A nanobody against a Chloroflexota acyl carrier protein

The nanobody covers a mostly helical face of an acyl carrier protein from Chloroflexota, where leucine, isoleucine, valine and phenylalanine side chains lie among acidic residues. All structures here are predicted, and every change in binding is computed from them rather than measured.

Target sequence: MSVSPSVEETVKKIVMRIVRKKEDEYSPNATFEDMKADSLDIVQILVAVEDTYDIEIPDEDLEDVTDMESFVTVIERIIAEKE

Starting nanobody: QVQLVESGGGLVQAGGSLRLSCAVSGRTLGRSETGWFRQAPGKEREFVATILSAVRFTLYADSVKGRFTISRDTAKNMVFLQMNSLKIEDTALYYCAVIVYRRLPGSGVSGEPAYWGQGTQVTVSS

Here is the predicted structure of the unmutated complex.
């Protein structure tokens, strides 16, 4: 398999598509609120990430997520634990 | 099979505070959002606040923003509404509700209110 995009690059594409913003508006420090996401957007993002990586993200693992960087970190950890 | 029980309502003077509790029993399949709604006599039920079960994301109606705070205790499966600086206009029957999100084909999602509590009365006097 060829080199895959990073988790951050993949998450950025998913998030910015669902919130309907250009990828150059992404910031690791942005919150879901900064991106003007609503609850449905957030759940859609979670499902898209789970389907992309074939993982399940427990709600408790997301409890301290505040920004895109912390969100990516949780996803990276879960992917690593699955392997 | 989710049941919701509200508590903490009562009579309070304007400017005072109350804390409402919503005890959630049972389990949802998938992600959910718990919310508070209210209905004053002769008015339609209106949104007050919600909290998503996943990431720490909350929404508030403009009329309560800055005065009300929604929070969650995941270990106790409880959601709270701290109501400060209460006004006569806040008088209403307050309901807890759970919105359940369901997966759709193609990584789609829909959400709909699935469960409602019986309500707890909040009365604010001058």
């Amino acid at each position: 398999m060829s080199v895959s995009p990073s988790v951050e690059e993949t998450v950025k594409k998913i998030v910015m598509r669902i919130v309907r913003k250009k990828e150059d508006e992404y910031s690791p420090n942005a919150t879901f609120e900064d991106m003007k996401a609503d609850s449905l957007d957030i759940v859609q993002i979670l499902v898209a990430v789970e389907d992309t990586y074939d993982i399940e993200i427990p709600d408790e693992d997301l409890e301290d997520v505040t920004d895109m960087e912390s969100f990516v970190t949780v996803i990276e950890r879960i992917i690593a634990e699955k392997e | 099979q989710v049941q919701l029980v509200e508590s903490g309502g009562g009579l309070v003077q304007a400017g005072g505070s109350l804390r409402l509790s919503c005890a959630v029993s049972g389990r949802t399949l998938g992600r959910s959002e718990t919310g508070w709604f209210r209905q004053a006599p002769g008015k339609e039920r209106e949104f007050v606040a919600t909290i998503l079960s996943a990431v720490r994301f909350t929404l508030y109606a403009d009329s309560v923003k800055g005065r009300f705070t929604i929070s969650r205790d995941t270990a106790k499966n409880m959601v709270f509404l701290q109501m400060n600086s209460l006004k006569i206009e806040d008088t209403a029957l307050y309901y807890c509700a759970v919105i359940v999100y369901r997966r759709l084909p193609g990584s789609g999602v829909s959400g709909e209110p699935a469960y409602w509590g019986q309500g707890t009365q909040v009365t604010v006097s001058s």

Numbering is sequential along each chain and follows no antibody scheme. At the start, the binder's CDR1 reaches target E50 and D59, CDR2 lies across target I42 and its neighbours, and CDR3 covers the target helix from L40 to D51. Each step mutates the incumbent, the best design so far.

Step 1. The predicted effect of R31F with V55G on binding, judged against the starting design, is a reduction. In CDR1, F31 lies against target V43, L46 and E50 but gives up arginine's salt bridges to E50 and D59 and its hydrogen bond to the I57 backbone. In CDR2, glycine largely vacates the patch that valine covers, target F32, I42, L62 and V65. Either loss could be responsible, and neither mutation is kept.

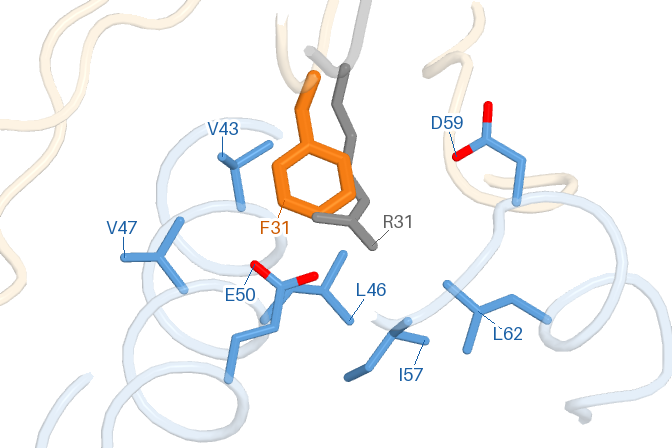
R31F near target V43, L46, E50 and D59, with the old side chain gray, the new one orange and target residues blue. These views use one predicted model apiece and draw its polar contacts as dashes; the text counts only contacts that most of the models share.

Step 2. Assuming the binder acquires R31Y and L59R, the complex is predicted to be more stable. Y31 also forfeits the salt bridges, but it rests on target V43, L46 and V47 while hydrogen bonding to E50 and the I57 backbone. A ring with a hydroxyl plausibly suits this partly hydrophobic, partly polar site. In CDR2, R59 adds a hydrogen bond to target S39 where leucine has no lasting contact, so the credit cannot be divided. Both are carried forward.

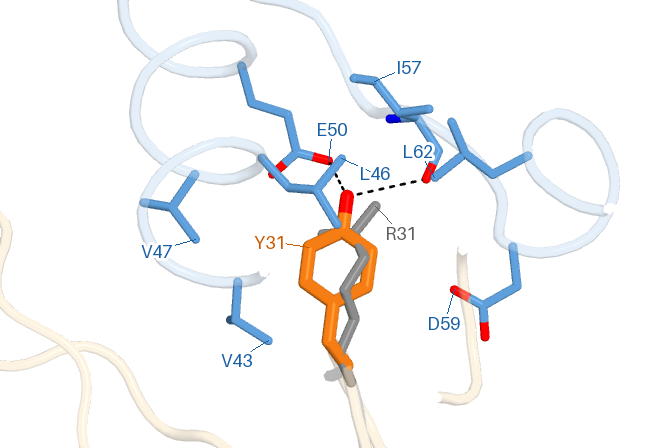
R31Y among target V43, L46, V47, E50 and I57.

Step 3. With V55F and S107G, predicted affinity for the target improves. F55 keeps valine's partners, extends to target L46 and F71, and forms a main-chain hydrogen bond with the L62 backbone. In CDR3, G107 sheds only a glancing contact with target D51, and framework T74 now meets target E63. Fuller occupation of the hydrophobic pocket is the likeliest explanation, although the glycine may contribute. Both join the incumbent.

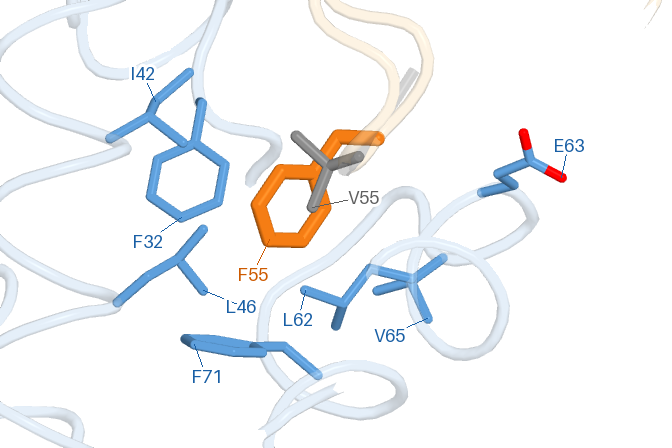
V55F with target F32, I42, L46, L62, V65 and F71.

Step 4. The change is L52P with R56K, and the modelled hold on the target is much looser. Both sit in CDR2. Proline loses leucine's packing against target I42 and V43, while lysine, despite its charge, only grazes target E63 and D64, with which arginine forms salt bridges. Binder Y31 also loses its hydrogen bonds, which suggests a disturbance spreading beyond the loop. The incumbent stands.

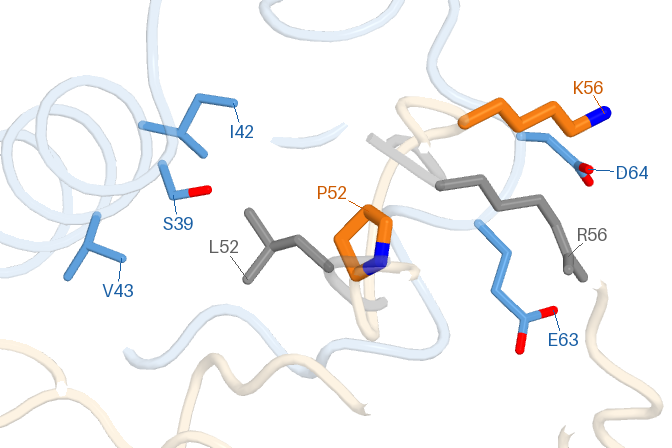
R56K and L52P with target I42, V43, E63 and D64.

Step 5. Against the target, the variant with F55M and R56L is predicted to perform worse than the incumbent. Methionine reaches most of the pocket but misses target L46 and the backbone hydrogen bond to L62. Leucine cannot pair with target E63 and D64 and makes no lasting contact. The cost may come from replacing a rigid ring, removing a charge, or both, and the pair is dropped.

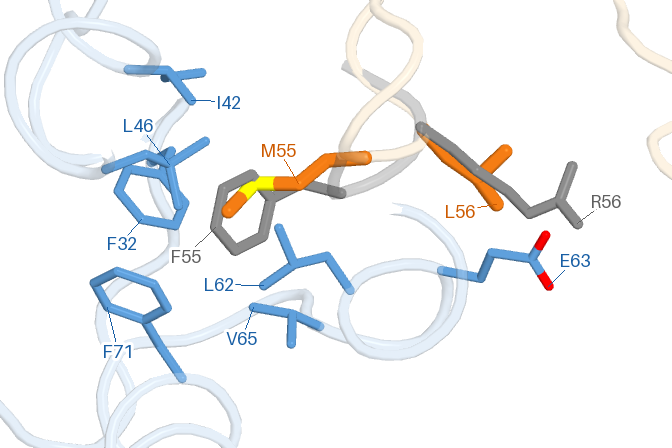
F55M and R56L with target F32, L46, L62, E63 and F71.

Step 6. The computed effect of Y31I with F57R is a large reduction in binding. I31 still touches target V43 and L46, but its side chain cannot hydrogen bond to E50 or the I57 backbone. In CDR2, R57 bonds to target S39 and the A37 backbone while abandoning F32 and I42, and binder R56 loses its salt bridge to target E63. The new polar contacts apparently fail to cover these losses, and neither mutation stays.

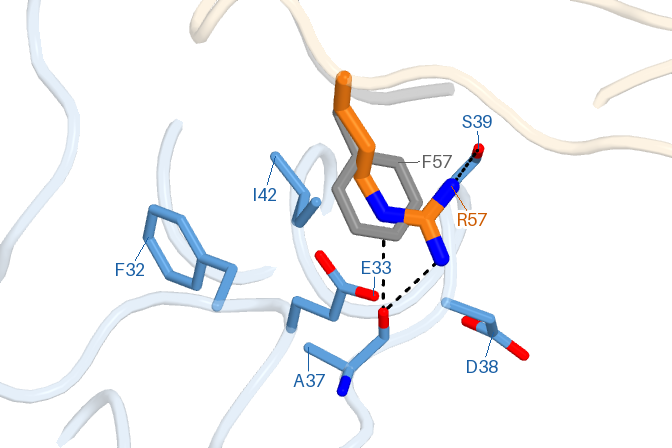
F57R beside target F32, A37, D38, S39 and I42.

Step 7. If the binder takes on S53Q and G108Y, the complex is expected to be more stable. In CDR2, the longer Q53 retains serine's contact with target D59 and reaches E63 with a hydrogen bond. In CDR3, Y108 only brushes target Q44, as glycine does, yet the backbones of binder G107 and V109 now bond to Q44, and that of binder S32 to target D59. The gain may therefore be partly indirect, through how the loops settle. Both are kept.

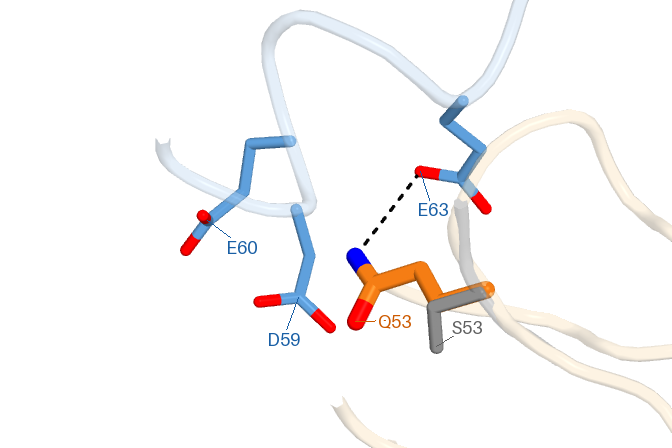
S53Q with target D59, E60 and E63.

Step 8. With Y31R and F55I, predicted affinity worsens sharply. R31 recovers the salt bridges to target E50 and D59 and keeps the bond to the I57 backbone. I55, however, touches only target F32 and L62 and loses its backbone hydrogen bond. A short, branched side chain probably underfills the pocket, and the restored charge pairs do not rescue the variant. The incumbent is unchanged.

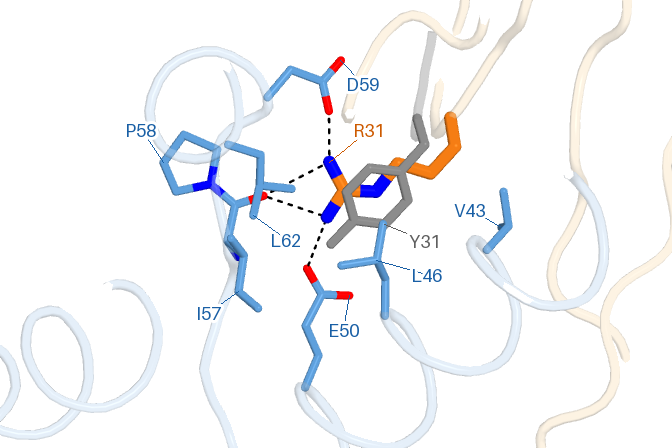
Y31R with target V43, L46, E50, I57 and D59.

Step 9. The change is F55A with F57Y, and the predicted grip is far looser. Alanine preserves the backbone bond to target L62 but packs against F32 alone, so that bond seems insufficient without a bulky side chain. Y57 gains a hydrogen bond to the target A37 backbone and loses contact with F32. The bonds from CDR3 to target Q44 also disappear, and both mutations are discarded.

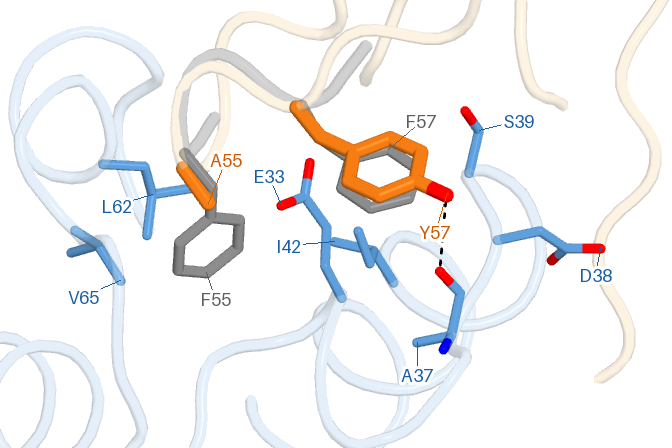
F57Y and F55A with target A37, D38, I42, L62 and V65.

Step 10. The variant with Y31L and Y101F fares worse than the incumbent in the prediction. Leucine holds on to target V43 and L46 but loses the hydrogen bonds to E50 and the I57 backbone. In CDR3, F101 covers target L40 and V43 just as tyrosine does. The contacts point toward position 31, although the pairing prevents a firm assignment. Neither is retained.

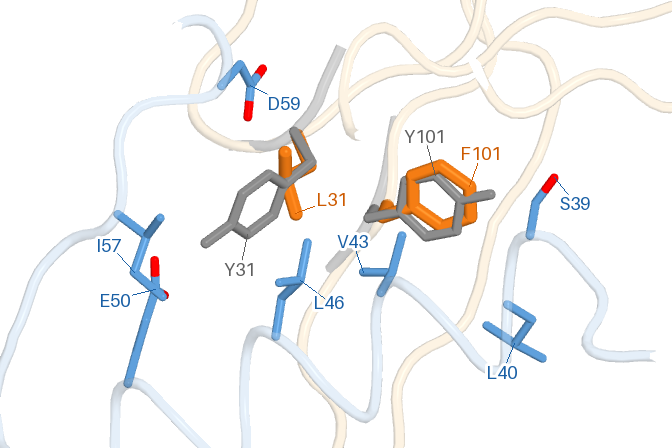
Y31L and Y101F with target L40, V43, L46, E50 and I57.

Step 11. Judged against the incumbent, the predicted effect of R27E with E33I is a large reduction in binding. In CDR1, I33 replaces a hydrogen bond to target S39 with simple packing, and E27 loses arginine's faint contact with target D59 and E60. Reversing a charge near those acids could be costly even without close contact, as could removing a polar partner from the serine. The incumbent stays.

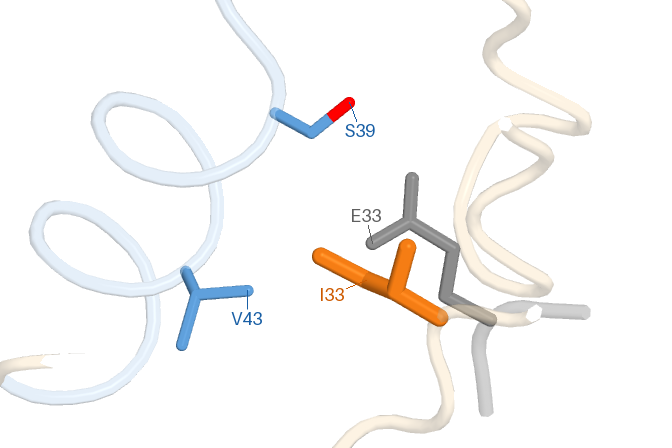
Binder mutation E33I beside target S39 and V43.

Step 12. Should the binder acquire Y101D and G107D, the modelled complex becomes much less stable. D101 scarcely reaches target V43 and leaves L40. D107 lacks glycine's backbone bond to target Q44, and binder V109 withdraws from L40 and Q44. Added carboxylates are probably a poor match for a hydrophobic stretch of an acidic protein, and neither is carried forward.

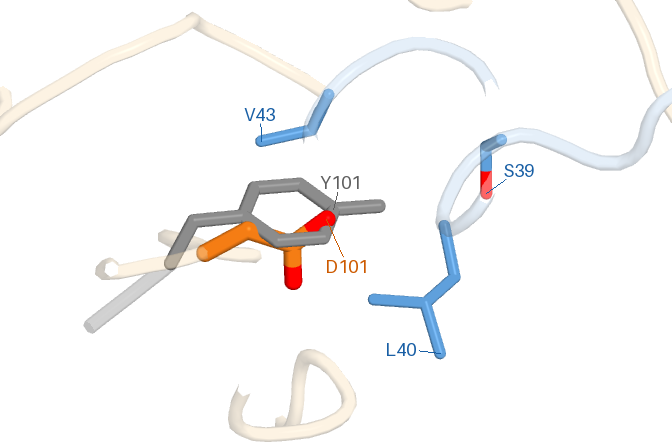
Y101D with target S39, L40 and V43.

Step 13. With Y101L and G107Y, computed affinity falls steeply. Leucine still covers target L40 and V43 and adds S39, so its contacts hardly explain the drop. Y107 loses the backbone bond to target Q44 without finding another partner, and binder S32 and T74 lose contacts too. The loop may have trouble accommodating a large residue at 107, though this is not isolated. The incumbent remains.

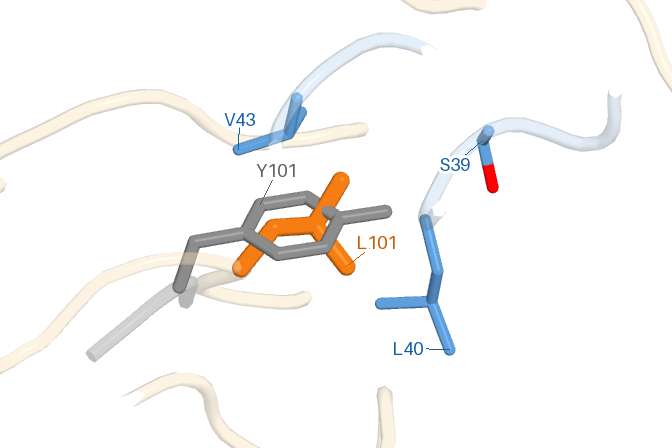
Y101L with target S39, L40 and V43.

Step 14. The change is F55M with S110Y, and the binder's predicted hold is much looser. This time methionine misses target V65 and F71 as well as L46 and the L62 backbone bond. In CDR3, position 110 only skims target L40 with either side chain. Binder Y31 loses its bond to the target I57 backbone and binder L52 leaves target V43, suggesting a wider shift that either mutation could cause. Both are dropped.

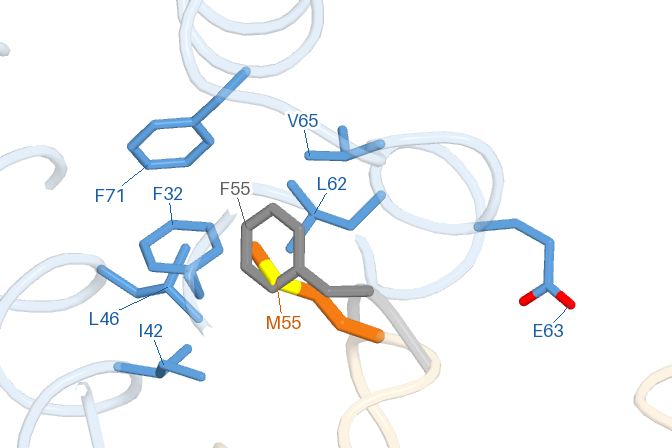
F55M with target F32, I42, L46, L62, V65 and F71.

Step 15. The variant with Y31W and F55I is predicted to perform far worse than the incumbent. Tryptophan lies on target V43 and L46 but reproduces neither of tyrosine's hydrogen bonds, so an aromatic ring alone may not be enough. I55 reaches target V65 and F71 here, yet still lacks I42, L46 and the backbone bond to L62. The incumbent is kept.

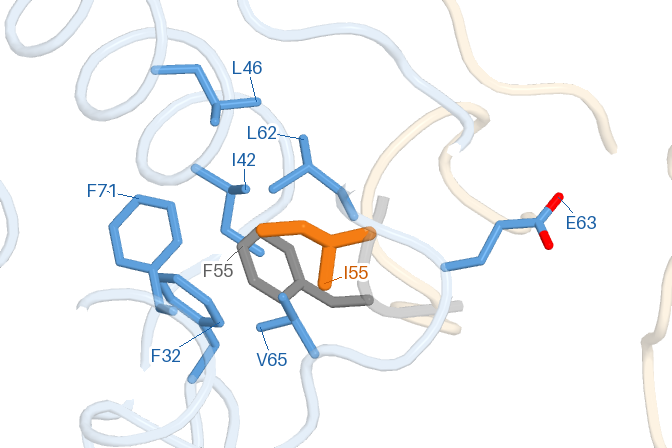
F55I with target F32, I42, L46, L62, V65 and F71.

Step 16. The computed effect of Y31A with L52P is a large reduction in binding. The binder cannot be placed on the target reliably, so its new contacts are unknown. In the incumbent, Y31 spans target V43 to E50 and L52 covers target I42 and V43. Truncating one and putting a backbone-constraining proline at the other plausibly undermines both loops. Neither mutation is adopted.

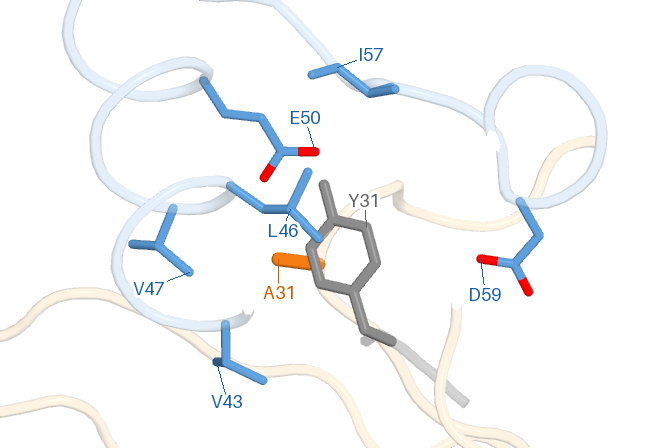
Y31A with target V43, L46, V47, E50, I57 and D59.

Step 17. Given R59S and Y101D, the complex is expected to be far less stable. Binder S59 loses arginine's contact with target D38, D101 leaves target L40 and V43, and the backbone bonds from CDR3 to target Q44 vanish. As in step 12, aspartate at 101 accompanies a retreat of CDR3, although losing a positive charge beside D38 may also matter. The pair is discarded.

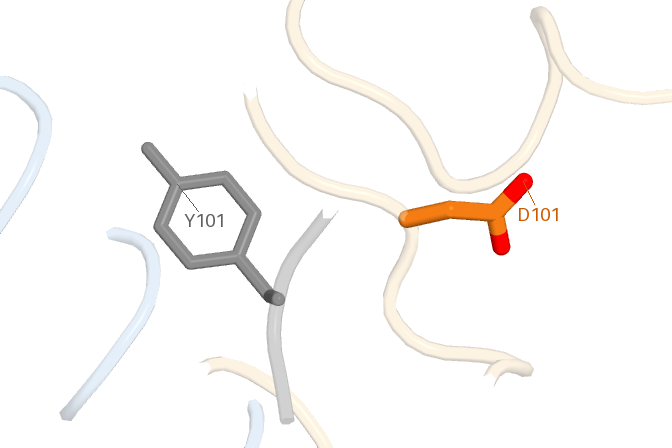
Y101D with the old binder laid onto the new pose and no target residue near enough to be drawn.

The best design is the one from step 7, which carries R31Y, S53Q, V55F, L59R, S107G and G108Y. It is predicted to bind far better than the start, and its interface is modelled with confidence.

Final nanobody: QVQLVESGGGLVQAGGSLRLSCAVSGRTLGYSETGWFRQAPGKEREFVATILQAFRFTRYADSVKGRFTISRDTAKNMVFLQMNSLKIEDTALYYCAVIVYRRLPGGYVSGEPAYWGQGTQVTVSS

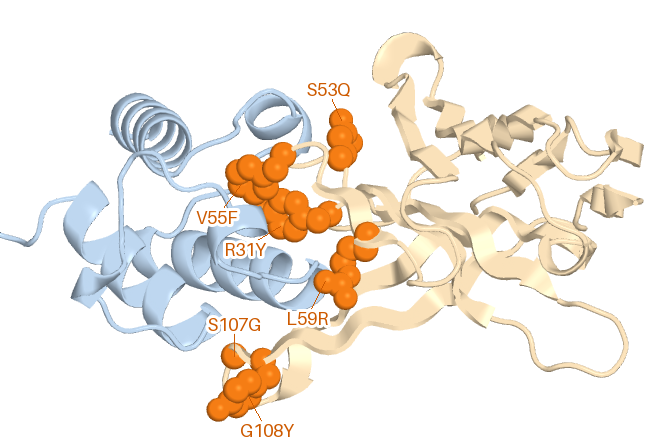
The final complex, with the target pale blue, the binder pale orange and side chains that differ from the start as orange spheres.

The predictions favor a binder that covers this target's hydrophobic face with aromatic rings and meets the surrounding acids with hydrogen bond donors and positive charges. Because mutations come in pairs, each preference is an inference. The clearest are phenylalanine at binder position 55, filling the pocket of target F32, I42, L46, L62, V65 and F71, and tyrosine at 31, which packs against target V43 and L46 while bonding to E50 and the I57 backbone. Binder L52, F57, Y101 and V109 extend the hydrophobic cover over target L40, I42, V43 and V47.

Around that core, the favored design sets binder Q53 and R56 against target E63, binder R103 against target E50 and D51, binder R59 beside target D38, and binder E33 on target S39. Glycine at binder 107 appears to let the CDR3 backbone approach target Q44. The predictions argue against smaller or more flexible side chains at 55, replacements at 31 that lose its hydrogen bonds, proline at 52, giving up arginine at 56, and new acidic residues facing this already acidic surface.